# Fitting a Minibinder to an SseB N-Terminal Domain Protein

The target, an alphaproteobacterial protein containing an SseB N-terminal domain: MSECNYLGFAIVLKDFEPQNDLEVAIVEAKRGHLHIDALLMNIAASSLFISSKAEVRDDGRGFDPLLLEKDGKPLVAAFSSSDRPRLHSDVASYILQMNGREFFLRLPPKYGVIINPGYATQLIIAPDATPSLRDKLKA

The starting design, a minibinder of 91 residues: MDIYEFIKELKKKLVEIAGGDEKKVEILIIKYPKKKNHYLLIITFFVDISDEKFKKVLKTIKELIKKLDPEIKLDIRFVIDTYNNPINISN

Predicted starting complex, target first:
């Protein structure tokens, strides 16, 4: 049993129970049992749940993505199921659901993506890799 | 010490505790959107960390916080990625 403590120190998150096909694919890729290209296509075919710092309207207005930084580079936070973003509700309490393909096609250049930040299934697509992924998805 | 200098020094020290491979420790930062000088760090270890080593991690953080700008508020989360293979896709 884990306890969460935000007063200067926090809980260790160690276990991850996959709840859908995307999450199984992420675990299998991390185990070396699924090729990265196949994982990327699985992500693109899946629903992603993108954290927003502001309420998102039906037409998409107001979307203000939660950004993390790694080495000074911005990463948009997205999640593999609708309940996972609640881990970070204190920094972003709103969710935009998108198909992964659409999400990657709409992603501005210079932004990367982090899937499941704060979970053992965390994975990063660096800003320098998202343009070529976008080009592959257009084809 | 500002938050970015803190992260740089912290990563060096945590890498040593985790066995010396820089690729086994990752630190991500989130700025709280409506709070001044308030940050969340997500510290990920890509190796299993024993209870003894984790005590050293906590002690190291407590000591380094003494050098952090006192106006900065810091929350920390830890992740242990037991699969040992970070997925960082780059060109």
């Amino acid at each position: 049993m884990s306890e969460c403590n935000y007063l200067g120190f926090a809980i260790v998150l160690k276990d991850f129970e996959p709840q859908n096909d995307l999450e199984v694919a992420i675990v299998e890729a991390k185990r070396g049992h699924l090729h990265i290209d196949a994982l990327l296509m699985n992500i693109a075919a899946s629903s992603l749940f993108i954290s927003s710092k502001a309420e998102v309207r039906d037409d998409g207005r107001g979307f203000d993505p939660l950004l993390l930084e790694k080495d000074g580079k911005p990463l948009v936070a997205a999640f593999s199921s609708s309940d996972r973003p609640r881990l970070h509700s204190d920094v972003a309490s709103y969710i935009l659901q998108m198909n992964g393909r659409e999400f990657f096609l709409r992603l501005p250049p210079k932004y990367g993506v982090i899937i499941n930040p704060g979970y053992a299934t965390q994975l990063i697509i660096a800003p320098d890799a998202t343009p070529s992924l976008r080009d592959k998805l257009k084809a | 010490m500002d938050i970015y200098e803190f992260i740089k020094e912290l990563k060096k020290k945590l890498v040593e505790i985790a066995g010396g491979d820089e690729k086994k420790v990752e630190i991500l930062i989130i700025k709280y959107p409506k709070k001044k000088n308030h940050y969340l760090l997500i510290i990920t270890f890509f190796v299993d960390i024993s209870d003894e080593k984790f005590k050293k991690v906590l002690k190291t953080i407590k000591e380094l916080i003494k050098k952090l700008d006192p106006e900065i508020k810091l929350d920390i989360r830890f992740v242990i990625d037991t699969y040992n293979n970070p997925i960082n896709i780059s060109n």

The binder's first strand lay along target L68, E69 and K70, and its third paired with the backbone of target I11. Its C-terminal loop crossed the target helix bearing K30, then followed the target strand at I124. All structures and binding outcomes described here were computed rather than measured.

Each mutant was made from, and compared with, the working design, meaning the best sequence up to that point. Residues belong to the binder unless identified as the target's.

## The third strand and its surroundings

The affinity of D81Y/N88G was estimated to be far below that of the starting design. D81 had formed a salt bridge with target K30, whereas tyrosine lay against target A120 and hydrogen-bonded to the backbone of target Q122. G88 gave up asparagine's contact with target I124, and neighboring I87 lost its backbone pairing there. Bulk at 81 or flexibility at 88 may have unsettled the loop.

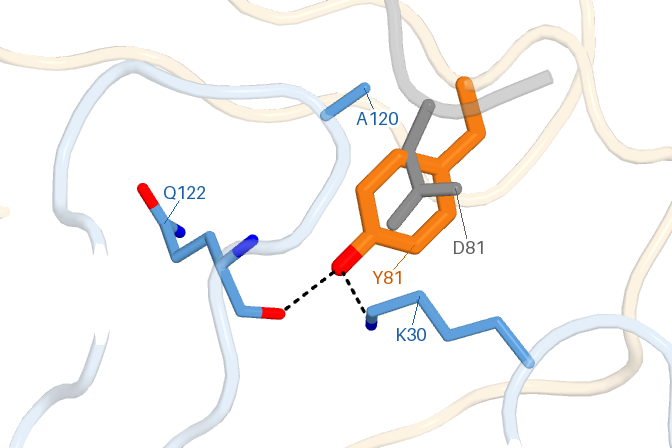
D81Y, with the old side chain in gray, the new in orange, and target K30, A120 and Q122 in blue. Dashes in these pictures mark polar contacts in a single prediction; the text goes by what most predictions agree on, which may be fewer bonds.

Prediction placed V79S about level with the working design, and it was not kept. Serine preserved valine's contact with target G118 and added a hydrogen bond to its backbone. That bond may only have repaid the cost of removing a hydroxyl from water.

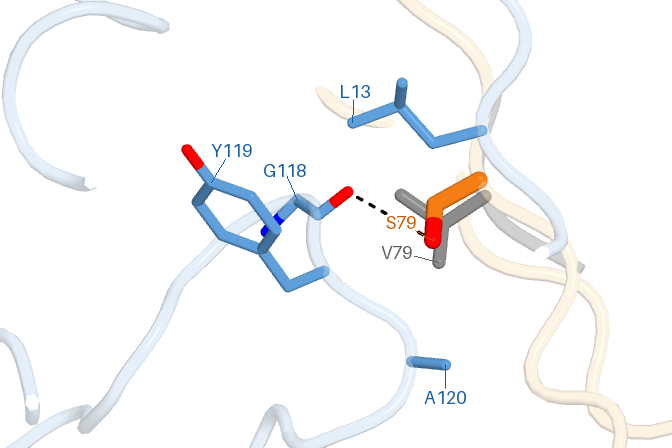
V79S with target L13, G118, Y119 and A120.

E26I/K62F/Y83K was predicted to bind more loosely than the working design. Y83 had rested against target V27, K30, R31 and A120, and lysine exchanged that broad contact for a salt bridge with target D15. I26 stayed against target K70 without glutamate's polar bonds, while position 62 remained unengaged. Removal of the aromatic ring was a plausible cause, though not an isolated one.

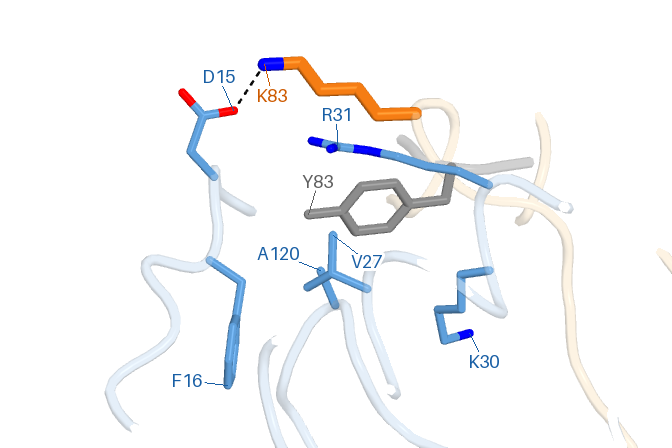
Y83K with target D15, V27, K30, R31 and A120.

For L74T/V79M, computed affinity was essentially flat, so the working design stood. L74 had grazed target G8, whereas T74 paired its backbone with target Y6. Methionine reached target L13 as well as G118, but T44 lost its hydrogen bond to target Q122. Position 79 appeared to tolerate both small polar and longer nonpolar side chains.

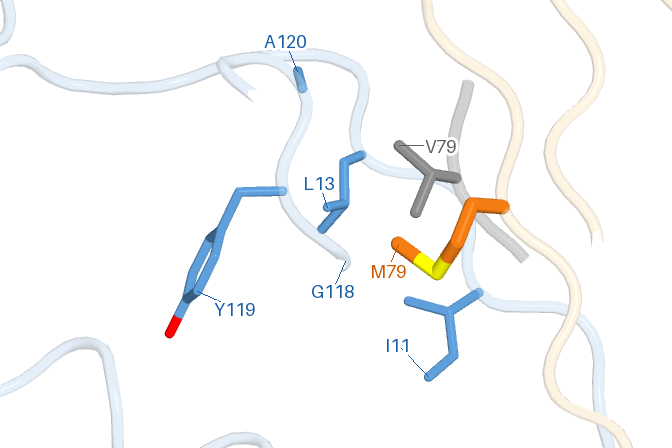
V79M with target I11, L13 and G118.

Following Y4H/R77V/F78L, the target was expected to be bound less well than by the working design. Valine lost arginine's hydrogen bonds to target L87 and H88 and its salt bridge with target D90. L78 touched target F9 in place of pairing with target I11, and H4 only brushed target E69, to which tyrosine had hydrogen-bonded. Any of these losses could have contributed.

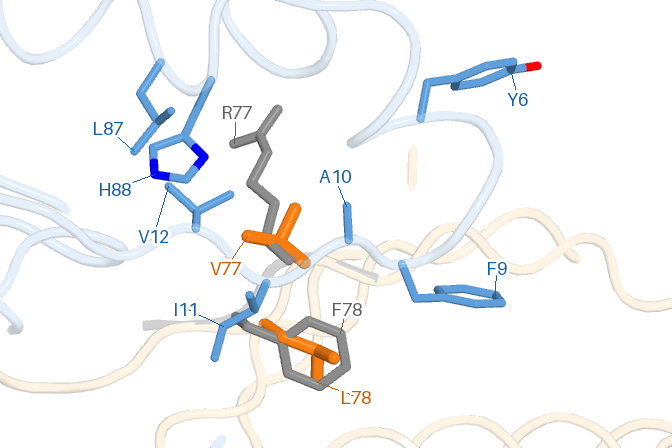
R77V and F78L with target F9, I11, L87 and H88.

## The first strand and the C-terminal loop

E26I/F46Y/D81A was predicted to favor complex formation and became the working design. I26 gave up a salt bridge with target K70 and a hydrogen bond to target Q122, but lay against target K70 and I124, while nearby L28 gained target I114. Y46 lightly touched target K30 and Q122, where phenylalanine had made no steady contact. A81 traded its salt bridge for glancing contact with target L13 and A120.

Better nonpolar packing may have helped, although E26I had also appeared in a losing mutant and could not be credited alone. The salt bridge from position 81 was apparently dispensable.

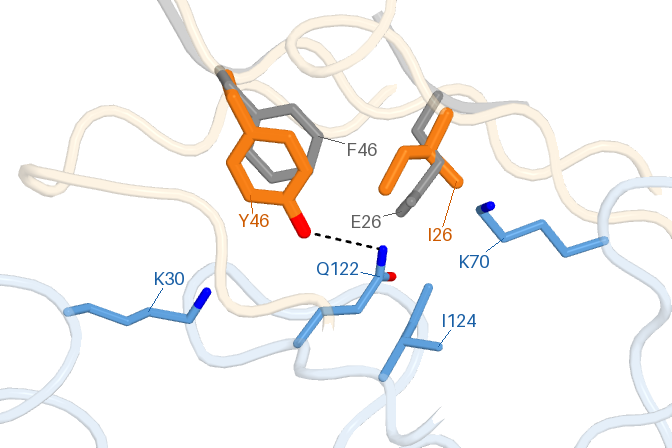
E26I and F46Y with target K30, K70, Q122 and I124.

The estimated affinity of I29L/I87L exceeded that of the working design, and both mutations were carried forward. L29 preserved the backbone pairing and packing with target E69. L87 remained against target A29, K30 and L123, though without isoleucine's contact with target I36 or pairing with target I124. The benefit may have been indirect, since K31 gained a salt bridge with target E69 and the P86 backbone a hydrogen bond to target K30.

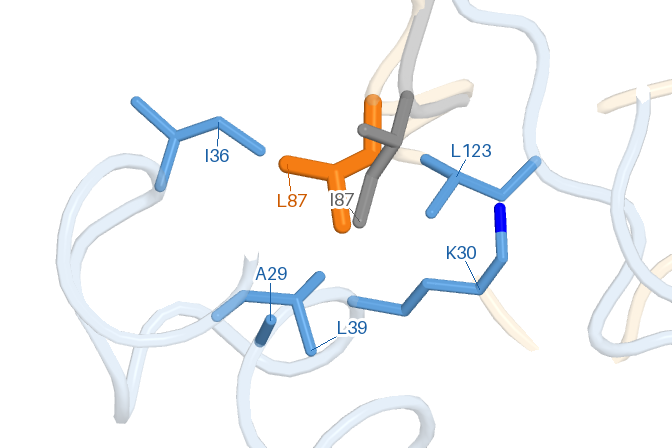
I87L with target A29, K30, I36 and L123.

Modelling ranked N84Y above the working design, and it was adopted. Asparagine had made no lasting contact, but tyrosine covered target V27, K30, R31 and A120, the patch originally occupied by Y83. N85 also gained backbone pairing with target K30, although Y46 and L74 lost hydrogen bonds. The ring probably suited this patch because the hydrocarbon stems of lysine and arginine extend the nonpolar surface of valine and alanine.

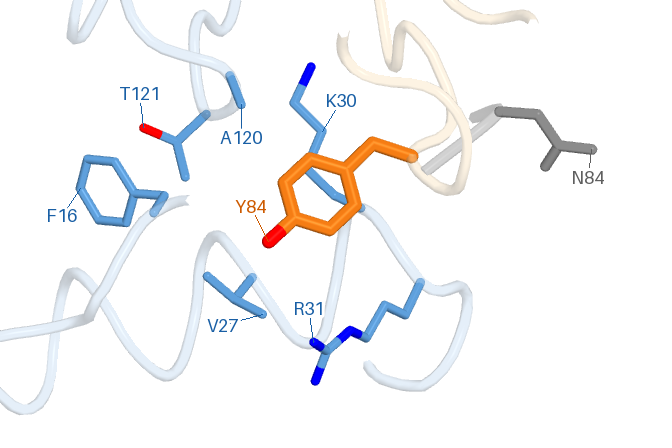
N84Y with target V27, K30, R31 and A120.

## The second helix and the strands

I65V/R77L was predicted to bind much like the working design and was set aside. V65 met target C4 and L7, where isoleucine had had no steady partner. L77 lost arginine's hydrogen bond to target H88 and only skimmed the surrounding surface. New contacts elsewhere, including F78 against target V12, may have compensated.

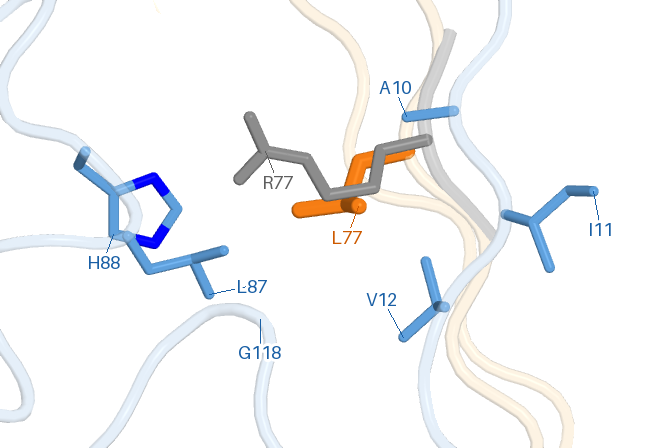
R77L with target A10, L87, H88 and G118.

K62F registered no clear change in computed affinity and was not retained. Phenylalanine lay against target Y6, whereas lysine had been unengaged. This added contact near the target's N-terminus seemed to be worth little.

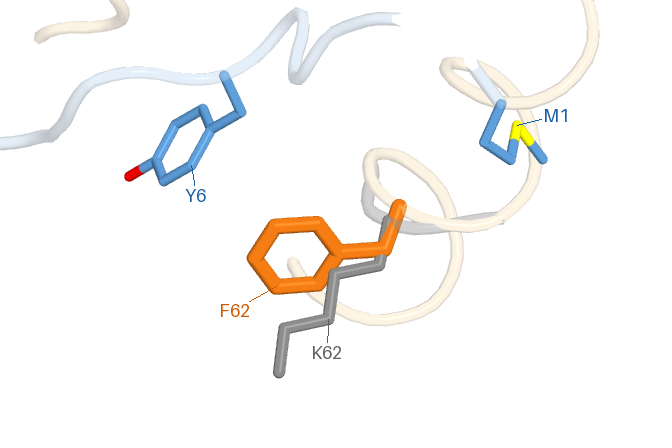
K62F with target M1 and Y6.

With R77L alone, the target was expected to be bound about as well as before, so arginine stayed. Leucine replaced the hydrogen bond to target H88 with nonpolar contact at target I11. Arginine therefore appeared replaceable in this design, where it already lacked its original salt bridge with target D90.

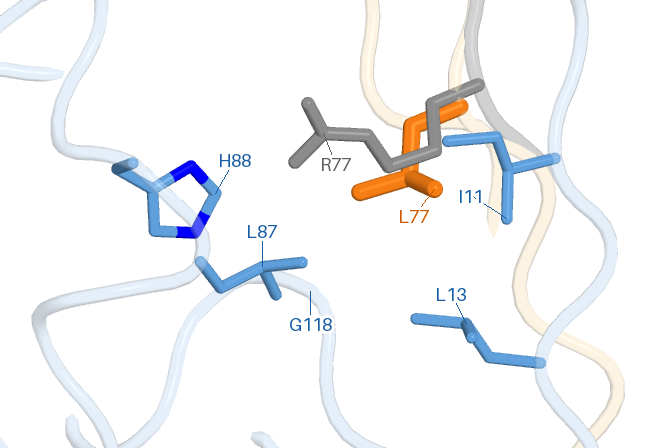
R77L with target I11, L13, L87 and H88.

By itself, I65V left predicted complex formation about unchanged and was also passed over. Valine gave this unengaged position a contact with target N5, rather than the target C4 and L7 seen in the double mutant. Such shifting partners suggested that the target's N-terminus offered no well-defined pocket.

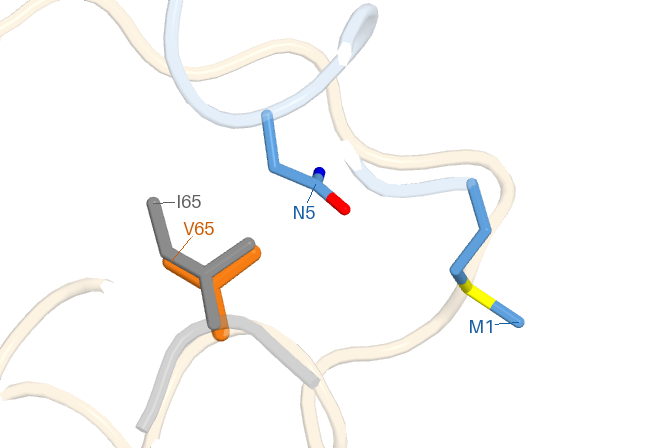
I65V with target M1 and N5.

The affinity of L28Q/L58F/D75E was estimated to be far lower than that of the working design. L28 had nestled among target L68, K70 and I114, of which glutamine retained only L68. At previously unengaged positions, F58 met target F9 and E75 grazed target G8. Placing a polar amide in a largely hydrophobic site was the likeliest cause, although the mutations were not tested separately.

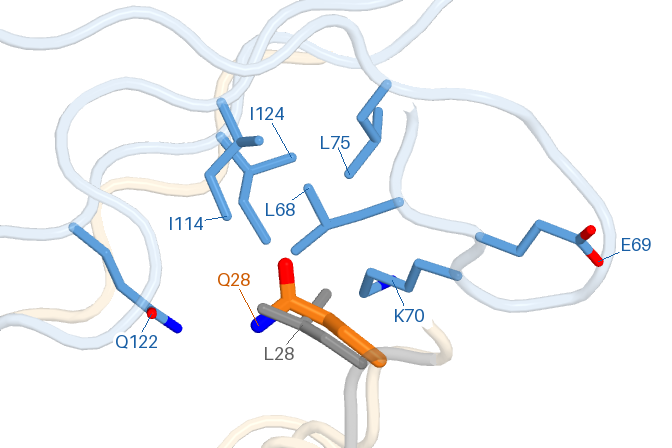
L28Q with target L68, K70 and I114.

Prediction put F54D/I76V on a par with the working design, which was left unchanged. Position 54 made no steady contact with either side chain, and V76 gained only a faint touch on target G8. Both positions seemed peripheral to the interface.

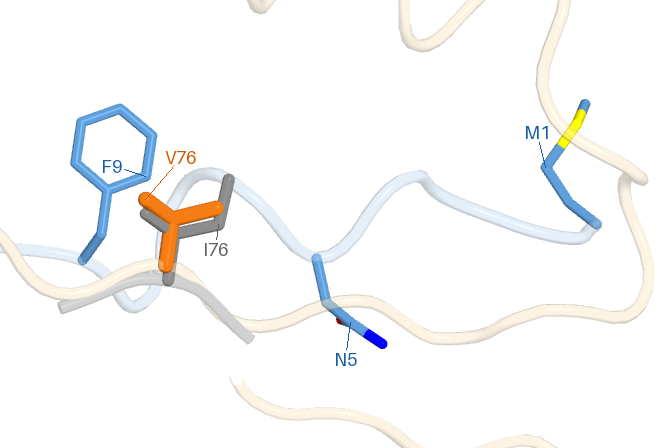
I76V with target M1, N5 and F9.

Y4R/F78Y was modelled as binding about as tightly as the working design and was not adopted. R4 formed a salt bridge with target E69 in place of tyrosine's hydrogen bond and packing. Y78 kept the backbone pairing with target I11 and added contacts with target Y6 and A10. However, K31 lost its salt bridge with target E69 and R77 its bond to target H88, so gains and losses may have cancelled.

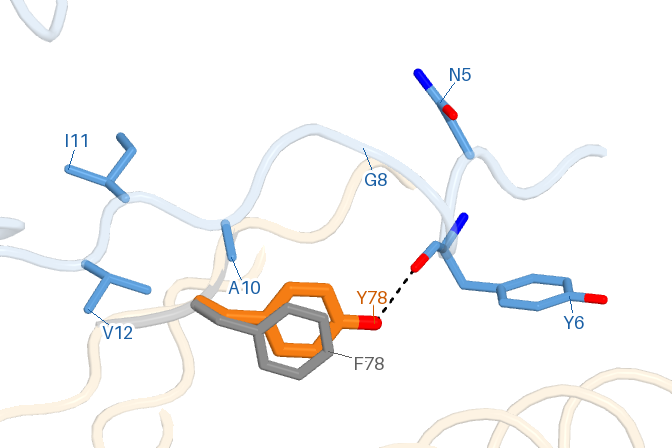
F78Y with target Y6, A10 and I11.

## From the third strand to the C-terminus

Computed affinity held roughly steady for Y84K/N88I/N91Y, and the mutant was not carried forward. K84 vacated the tyrosine's patch, but Y83 moved onto target V27 and K30, perhaps cushioning the loss. I88 touched target I124 as asparagine had. Y91 kept a backbone hydrogen bond to target D128 while shifting its packing to target A129 and S132.

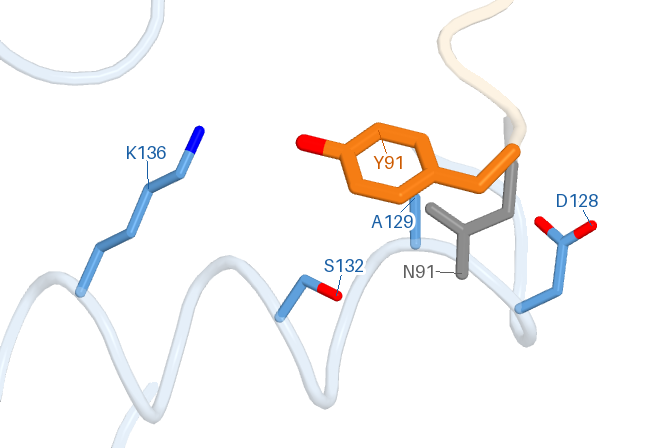
N91Y with target D128, A129 and S132.

After R77Y/N85Q/P86W, binding was expected to be weaker than with the working design. Y77 exchanged the hydrogen bond to target H88 for contact with target F9, L87 and G118. Q85 preserved backbone pairing with target K30, but W86 lost proline's backbone bond to that residue. Y84 also slipped off target V27, and N91 lost a bond to target D128. Removing proline may have loosened the loop, though a cost from Y77 or Q85 could not be excluded.

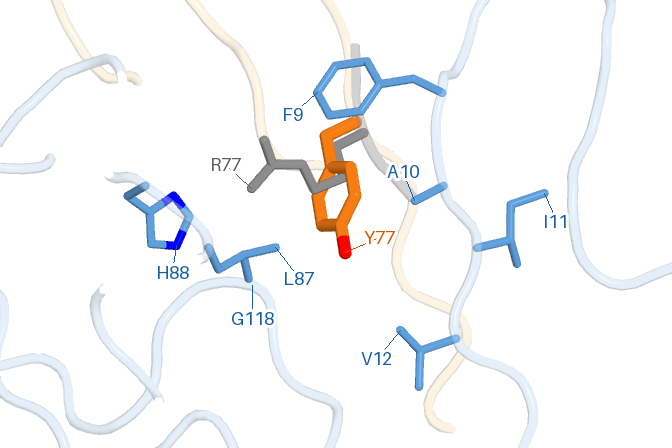
R77Y with target F9, L87, H88 and G118.

I89L had little predicted effect on complex formation, and isoleucine was retained. Leucine kept the backbone pairing with target I124 and A126 and the contact with target I125, while trading target I36 and L40 for A129. Either aliphatic shape seemed adequate with the backbone in place.

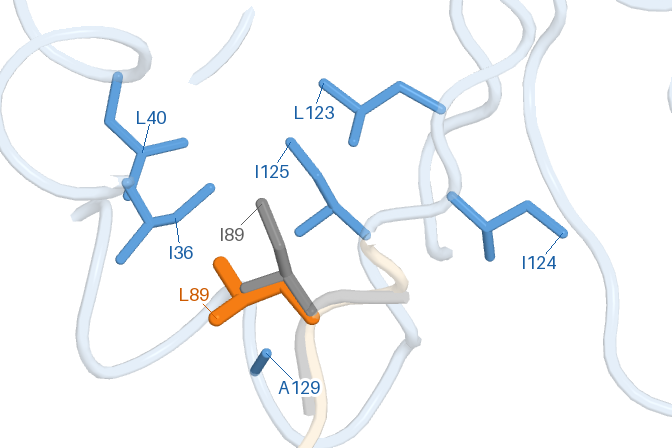
I89L with target I36, L40, I124, I125 and A129.

## The interface as a whole

The best design overall combined E26I/I29L/F46Y/D81A/N84Y/I87L. It was predicted to bind far better than the starting design, and its interface was modelled with confidence.

Its sequence: MDIYEFIKELKKKLVEIAGGDEKKVIILLIKYPKKKNHYLLIITFYVDISDEKFKKVLKTIKELIKKLDPEIKLDIRFVIATYYNPLNISN

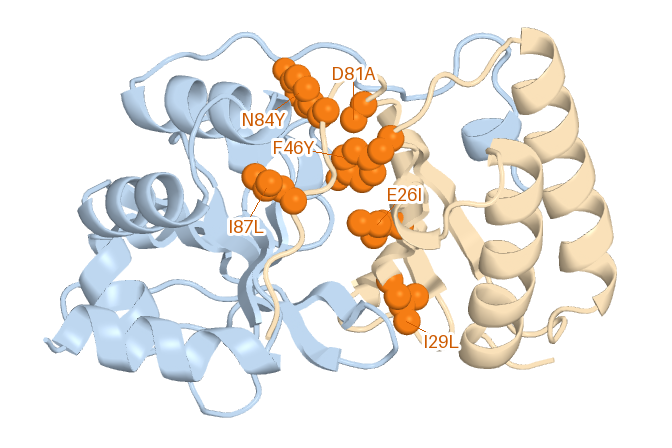
The final complex, with the target in pale blue, the binder in pale orange, and side chains that differ from the start as orange spheres.

The predictions favored a binder that combined backbone pairing with well-placed nonpolar side chains. The pairing ran from position 29 to target E69, from 78 to target I11, from 85 to target K30, and from 89 to target I124 and A126. On the first strand, the favored design placed aliphatic residues at 26 and 28 against the surface formed by target L68, K70, I114 and I124. In the loop, it had a small residue at 81, aliphatic residues at 87 and 89, and tyrosine at 84 over target V27, K30, R31 and A120. Only that tyrosine's benefit was isolated by a single mutation.

The predictions argued against a polar residue at 28, bulk at 81, glycine at 88, replacing P86 with tryptophan, or leaving the patch around target V27 without a ring, although each warning came from combined mutations. They tolerated serine or methionine at 79 and leucine at 77, and gave no clear reward for extra contacts with the target's N-terminus.